Researcher: Our antibody Fv covers a patch of helices, strands and loops on a DUF971 domain-containing protein from a Chloroflexota bacterium. Numbering is sequential along each chain.

The target is MMEITWEDGTRSTYSGEQLRWACPCAECRGEAGMAGRLSRVKSLSDAELKIRDVTLVGQYALQIAFESGHATGIYTFSLLRHLMT

The starting binder is VH: DVQLQESGPSLVKPSQTLSLTCSVTGDSVSRRAWSWIRKFPGNRLEYMGYVNAKDYADYNPSLKSRISITRDTSKNQYYLDLNSVTTEDTATYYCANGLGEYWGQGTLVTVSA VL: DIVLTQSPATLSVTPGNSVSLSCRASQSILYLLHWYQQKSHESPRLLIKYASSRASGIPSRFRGRGRGTRFRLSINSVETEDFGMYFCQQIFMDPWTFGGGTKLEIK

Modelled complex:
Amino acid sequence: MMEITWEDGTRSTYSGEQLRWACPCAECRGEAGMAGRLSRVKSLSDAELKIRDVTLVGQYALQIAFESGHATGIYTFSLLRHLMT
Amino acid sequence: DVQLQESGPSLVKPSQTLSLTCSVTGDSVSRRAWSWIRKFPGNRLEYMGYVNAKDYADYNPSLKSRISITRDTSKNQYYLDLNSVTTEDTATYYCANGLGEYWGQGTLVTVSA
Amino acid sequence: DIVLTQSPATLSVTPGNSVSLSCRASQSILYLLHWYQQKSHESPRLLIKYASSRASGIPSRFRGRGRGTRFRLSINSVETEDFGMYFCQQIFMDPWTFGGGTKLEIK
Repeated sequence: MMEITWEDGTRSTYSGEQLRWACPCAECRGEAGMAGRLSRVKSLSDAELKIRDVTLVGQYALQIAFESGHATGIYTFSLLRHLMT
Repeated sequence: DVQLQESGPSLVKPSQTLSLTCSVTGDSVSRRAWSWIRKFPGNRLEYMGYVNAKDYADYNPSLKSRISITRDTSKNQYYLDLNSVTTEDTATYYCANGLGEYWGQGTLVTVSA
Repeated sequence: DIVLTQSPATLSVTPGNSVSLSCRASQSILYLLHWYQQKSHESPRLLIKYASSRASGIPSRFRGRGRGTRFRLSINSVETEDFGMYFCQQIFMDPWTFGGGTKLEIK
């Protein structure tokens, strides 16, 4: 689970599953006519869904690394606000 | 499966408030972000703002003092209020989920004296 | 605000030929760009997510590519139902903004 406390005091939580299925990177979504991994599978392993690390990118985004080694997703704070559940 | 439908007046006089409703079926308004987008004459699109699952709203700065986006999860609806309209607010107004996967049909609103 | 410049403004094509539409951003938006199609009297339809990922139900003749500031939408072997407006949208930074559109019309 990842938790963000925003400047307005709001708290949001994001599961590894939510973030992995929403990963915007080319491997997950596909590129150049090639189907991405997320369009080719029905489920992901525990390691693919478990967050290992969260790294700040500039002042605008987070890079999220999963236990599987997948770390190519960049989630802007704008996108994270839209992804709140 | 997911459907959005705009409703509200098609004609609003200058200085009045434009109020629109988006009715959502096939998904819960409480579960994700929902947005309003408008298309001006001449095919220019403007993202007006959104309200998300935690009731946080953010608005295009060009509209900030005049716009409010709210929701009623019990009715599965969300709303646009745009105050102090002028003829420059004449546009087709669309509701959509925040990531643009589902859109309503759009409703033309004309602002005219 | 991030400005998206689409070119050309109008593209005339005979069905069966292929086309490429351009979207340029005023600053890097990484790969955080969507493409939409809007036919006459219809609402926008999401075609491509995150620069390159086709949305559900979108035919394989639509392909997106690009990152940073330069993006392209390709349509291989244009069909008659493809004519209409095409818009890019950046989702990198609030406010999210759209490009001015490219009209794809029959030659």

Modeller: All structures and binding effects here are computed predictions, with no measurements behind them. VL lies across target Pro24, Arg29 to Glu31 and Ile74 to Ser78, while VH covers target Arg81 to Thr85.

Researcher: What happens with VL Tyr50 to Glu, Ser53 to Asn and Arg54 to Ile?

Modeller: The modelled interface deteriorates. In the parent, these CDR-L2 residues meet a target helix and nearby loops: Tyr50 rests against Pro24 and Arg29, Ser53 hydrogen-bonds to the Arg29 backbone, and Arg54 grazes Gly33. The mutant cannot be placed reliably, so blaming the lost aromatic ring is only a guess.

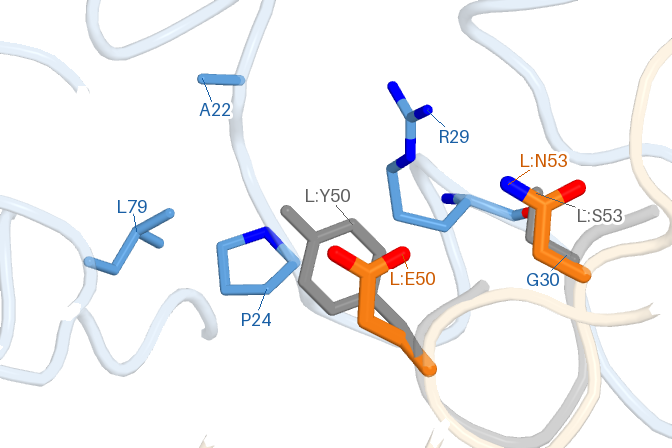
VL Tyr50 to Glu and Ser53 to Asn near target Pro24 and Arg29, with old side chains gray, new ones orange and target residues blue. These views use one predicted model apiece and draw its polar contacts as dashes; the description keeps to bonds found in a majority of the models.

Researcher: And VL Tyr50 to Trp alone?

Modeller: The predicted interface holds level. Tryptophan keeps the contacts with target Pro24 and Arg29 and adds a backbone hydrogen bond to Arg29, without evident benefit. The parent stays.

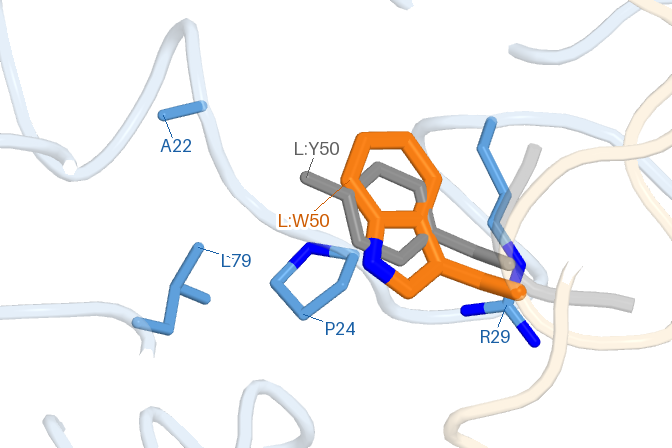
VL Tyr50 to Trp beside target Pro24, Arg29 and Leu79.

Researcher: Suppose VL Tyr50 to Trp comes with VL Leu32 to Tyr and Ser53 to Ala?

Modeller: The modelled interface improves greatly, and this becomes the parent. In CDR-L1, Leu32 only leans on target Thr76, whereas Tyr32 also reaches Leu79 and hydrogen-bonds to the backbone of the Ile74–Thr76 strand. VL Trp50 now touches target Leu79 too, while Ala53 stays against Arg29 without serine's hydrogen bond. Tyrosine's combination of ring and hydroxyl plausibly suits this site, but its share isn't isolated.

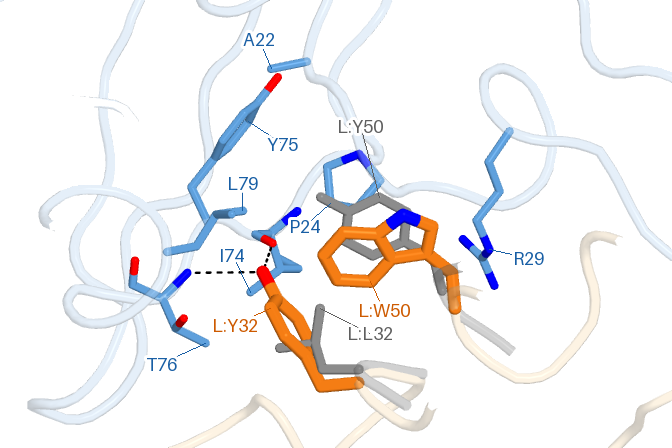
VL Leu32 to Tyr and Tyr50 to Trp among target Pro24, Arg29, Ile74, Thr76 and Leu79.

Researcher: What about VH Tyr56 to Arg with VL Ser52 to Lys?

Modeller: By the model, binding is about as likely, so neither is kept. In CDR-H2, Arg56 trades contact with target Arg81 for a salt bridge to Asp8 and a hydrogen bond to Thr10. VL Lys52 pairs with target Glu31 but loses serine's bond to the Gly30 backbone. Gains and losses may cancel.

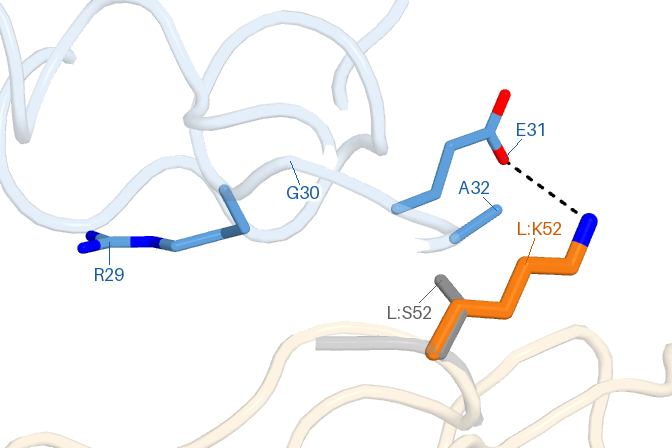
VL Ser52 to Lys beside target Gly30 and Glu31.

Researcher: How do VL Tyr31 to Glu and Ser52 to Asp fare?

Modeller: That mutant is less likely to bind, by the model. VL Tyr31 touches target Pro24 and Arg29 and bonds to the Ile74 backbone; glutamate finds no lasting partner. VL Asp52 loses the bond to target Gly30 and puts negative charge beside Glu31, where repulsion probably contributes.

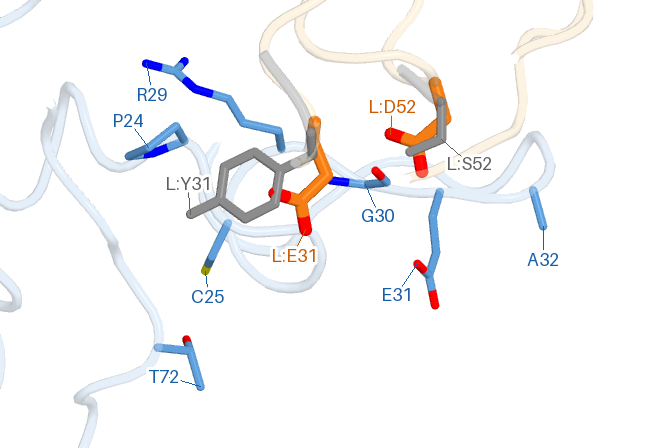
VL Tyr31 to Glu and Ser52 to Asp near target Pro24, Arg29 and Glu31.

Researcher: What does VL Leu30 to Val do?

Modeller: It leaves the modelled interface essentially unchanged, and leucine stays. The shorter side chain no longer reaches target Ile74, suggesting that this CDR-L1 contact matters little.

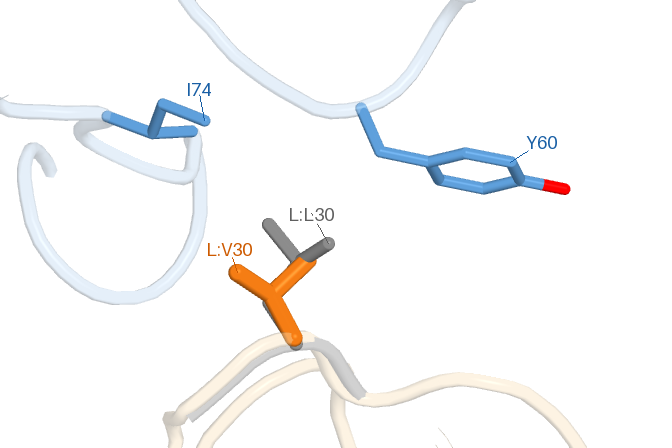
VL Leu30 to Val near target Tyr60 and Ile74.

Researcher: And VL Tyr31 to Asn with Ser52 to Thr?

Modeller: The modelled interface improves, giving a new parent. VL Asn31 replaces tyrosine's contacts with a hydrogen bond to the target Pro24 backbone, and VL Tyr32 now touches that proline. VL Thr52 retains serine's bond to target Gly30 and contact with Glu31. Small, neutral polar groups seem to suit these loops, though either mutation could be responsible.

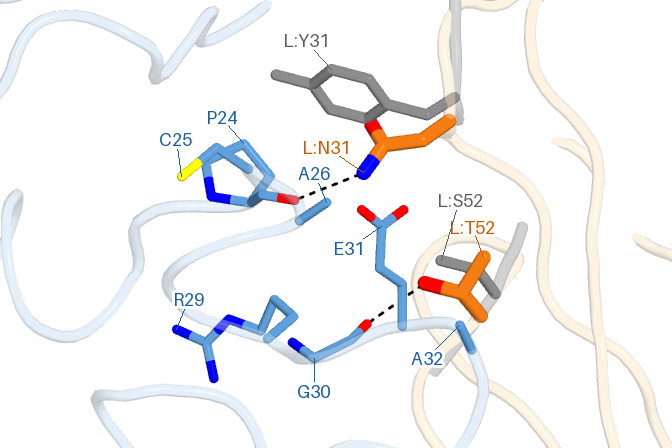
VL Tyr31 to Asn and Ser52 to Thr near target Pro24, Gly30 and Glu31.

Researcher: What follows from VL Tyr32 to Leu, Trp50 to Tyr and Trp96 to Pro?

Modeller: A sharp deterioration in the modelled interface. Leu32 loses the bonds to the target strand and merely brushes Pro24 and Thr76, and neither it nor Tyr50 reaches target Leu79. In CDR-L3, Pro96 gives up tryptophan's bond to target Ser78 and contact with His82, and VH Tyr47 loses its bond to that histidine. The three effects cannot be separated.

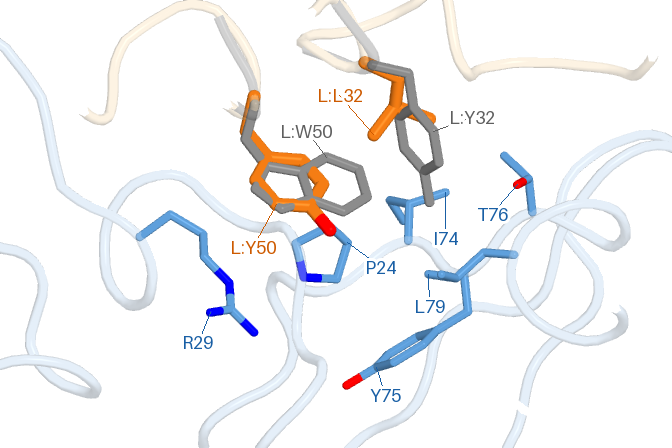
VL Tyr32 to Leu and Trp50 to Tyr around target Pro24, Thr76 and Leu79.

Researcher: Take VH Tyr50 to Phe, VH Leu99 to Glu and VL Trp50 to Phe.

Modeller: Predicted binding hardly moves, so the parent stands. VH Phe50 keeps target His82 and adds Arg81, while Glu99 in CDR-H3 loses leucine's faint touch on target Leu79. VL Phe50 also loses that leucine but still covers target Pro24 and Arg29, so a smaller ring appears tolerable. VL Asp94 gains a salt bridge to target Arg81, which may offset losses.

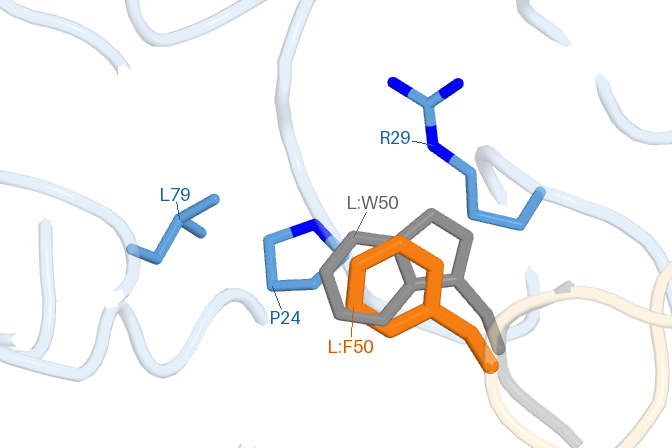
VL Trp50 to Phe near target Pro24, Arg29 and Leu79.

Researcher: What about VL Trp96 to Gly?

Modeller: The model makes this mutant more likely to bind, and it becomes the parent. Position 96 loses its contacts with target Ser78 and His82, and VH Tyr47 its bond to His82, but VL Phe92 gains a backbone hydrogen bond to target Thr76. Glycine may let CDR-L3 settle more comfortably; the contacts alone don't fully explain the gain.

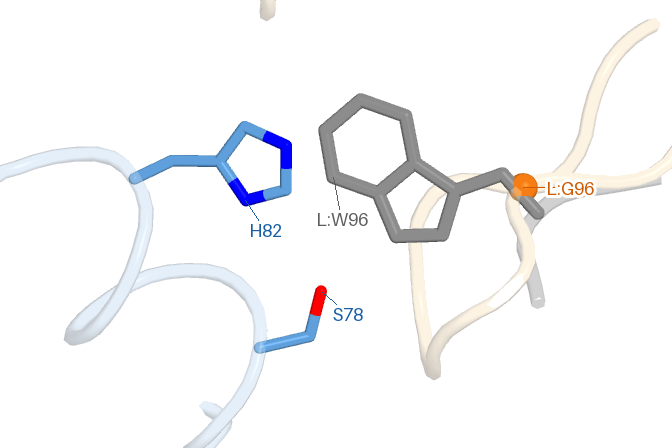
VL Trp96 to Gly beside target Ser78 and His82.

Researcher: And VH Ala57 to Thr with VL Ile91 to Leu and Met93 to Gly?

Modeller: The modelled interface is much the same, and none is kept. VH position 57 stays clear of the target. Before and after, the two CDR-L3 positions only skim target Ser78, with 91 also grazing Thr76.

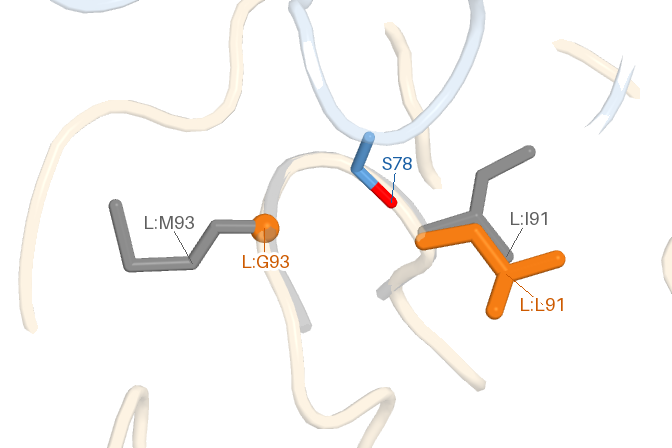
VL Ile91 to Leu and Met93 to Gly near target Ser78.

Researcher: What if VL Met93 to Gly accompanies VH Glu101 to Asp?

Modeller: Binding becomes less likely, by the model. VL position 93 still skims target Ser78, and neither acid in CDR-H3 holds on to the target, so the contacts offer no explanation. Gly93 was tolerated in other company, which casts some suspicion on Asp101.

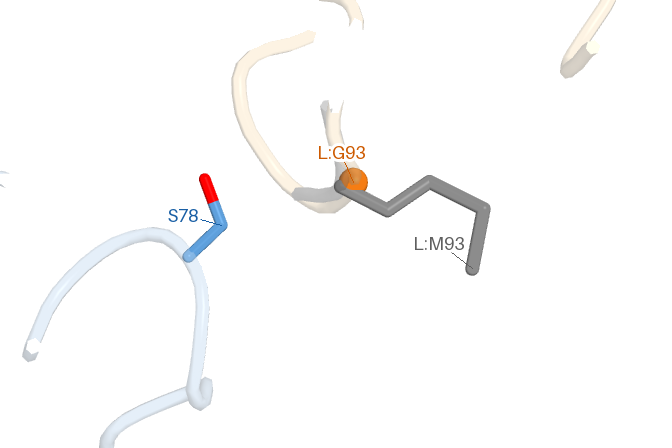
VL Met93 to Gly near target Ser78.

Researcher: And VH Ala57 to Thr by itself?

Modeller: No appreciable change in the modelled interface. Neither side chain at this CDR-H2 position engages the target, and alanine stays.

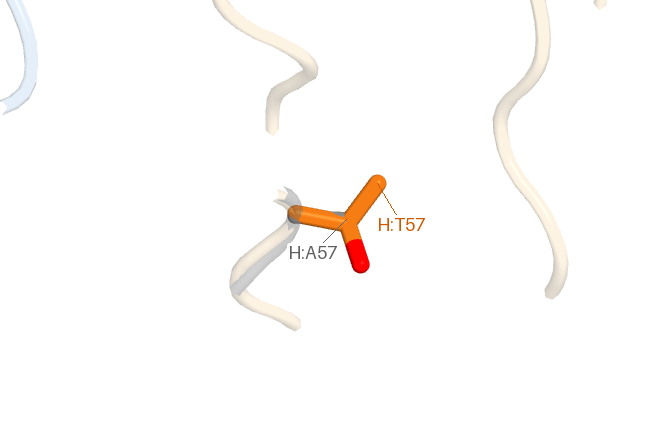
VH Ala57 to Thr, with no target residue close enough to draw.

Researcher: How about VH Arg31 to Tyr, VH Leu99 to Val and VL Tyr32 to Met?

Modeller: Here the modelled interface deteriorates. VL Met32 still touches target Pro24 and Thr76 but loses Leu79 and, lacking a hydroxyl, the strand hydrogen bonds. VH Val99 drops leucine's contact with target His82, while either residue at VH 31 only brushes Met84 and Thr85. Losing Tyr32 is a plausible cause, though not a proven one.

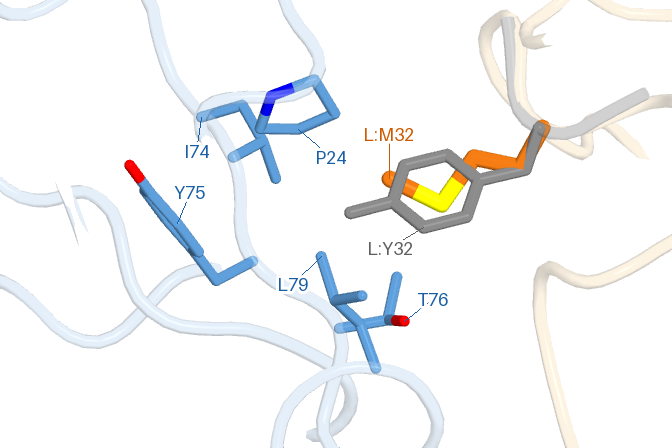
VL Tyr32 to Met near target Pro24, Ile74, Thr76 and Leu79.

Researcher: And VL Asp94 to Thr?

Modeller: This mutant is less likely to bind, by the model. Aspartate in CDR-L3 hydrogen-bonds to target Ser78, which threonine hardly reaches, and VL Phe92 loses its backbone bond to target Thr76. The carboxylate probably helps position the loop.

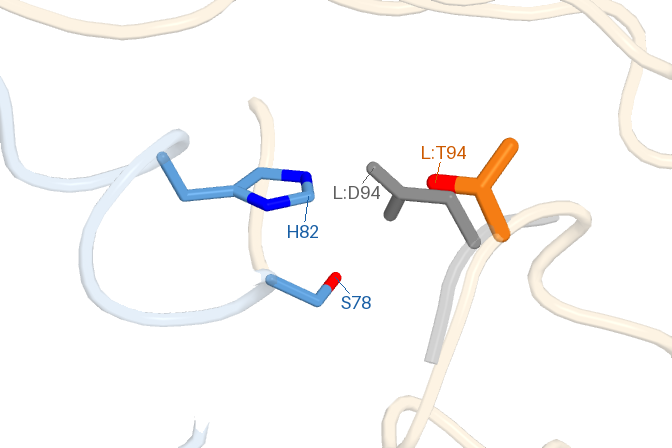
VL Asp94 to Thr near target Ser78 and His82.

Researcher: Which design comes out best overall?

Modeller: The parent carrying VL Tyr31 to Asn, Leu32 to Tyr, Tyr50 to Trp, Ser52 to Thr, Ser53 to Ala and Trp96 to Gly, with VH unchanged. Its interface is confidently modelled, and it is predicted to be far more likely to bind than the start.

Its sequence is VH: DVQLQESGPSLVKPSQTLSLTCSVTGDSVSRRAWSWIRKFPGNRLEYMGYVNAKDYADYNPSLKSRISITRDTSKNQYYLDLNSVTTEDTATYYCANGLGEYWGQGTLVTVSA VL: DIVLTQSPATLSVTPGNSVSLSCRASQSILNYLHWYQQKSHESPRLLIKWATARASGIPSRFRGRGRGTRFRLSINSVETEDFGMYFCQQIFMDPGTFGGGTKLEIK

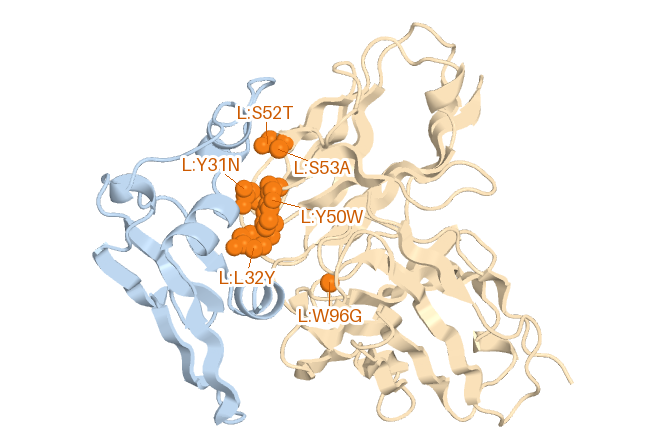
The final complex, with the target pale blue, the binder pale orange and side chains that differ from the start as orange spheres.

Researcher: So what does this target want from a binder?

Modeller: The predictions favor tyrosine at VL 32, bonding to the target's Ile74–Thr76 backbone and touching Leu79, and an aromatic ring at VL 50 against target Pro24 and Arg29. They favor small, neutral polar residues at VL 31 and 52, aspartate at VL 94 for target Ser78, and glycine over tryptophan at VL 96. VL Phe92 covers target Tyr60 and Thr76, while VH Ala33, Tyr50 and Leu99 surround target His82. Extra salt bridges bring no clear predicted gain. On the evidence of combined mutations, avoid acids at VL 31, 50 and 52, and leucine or methionine at VL 32.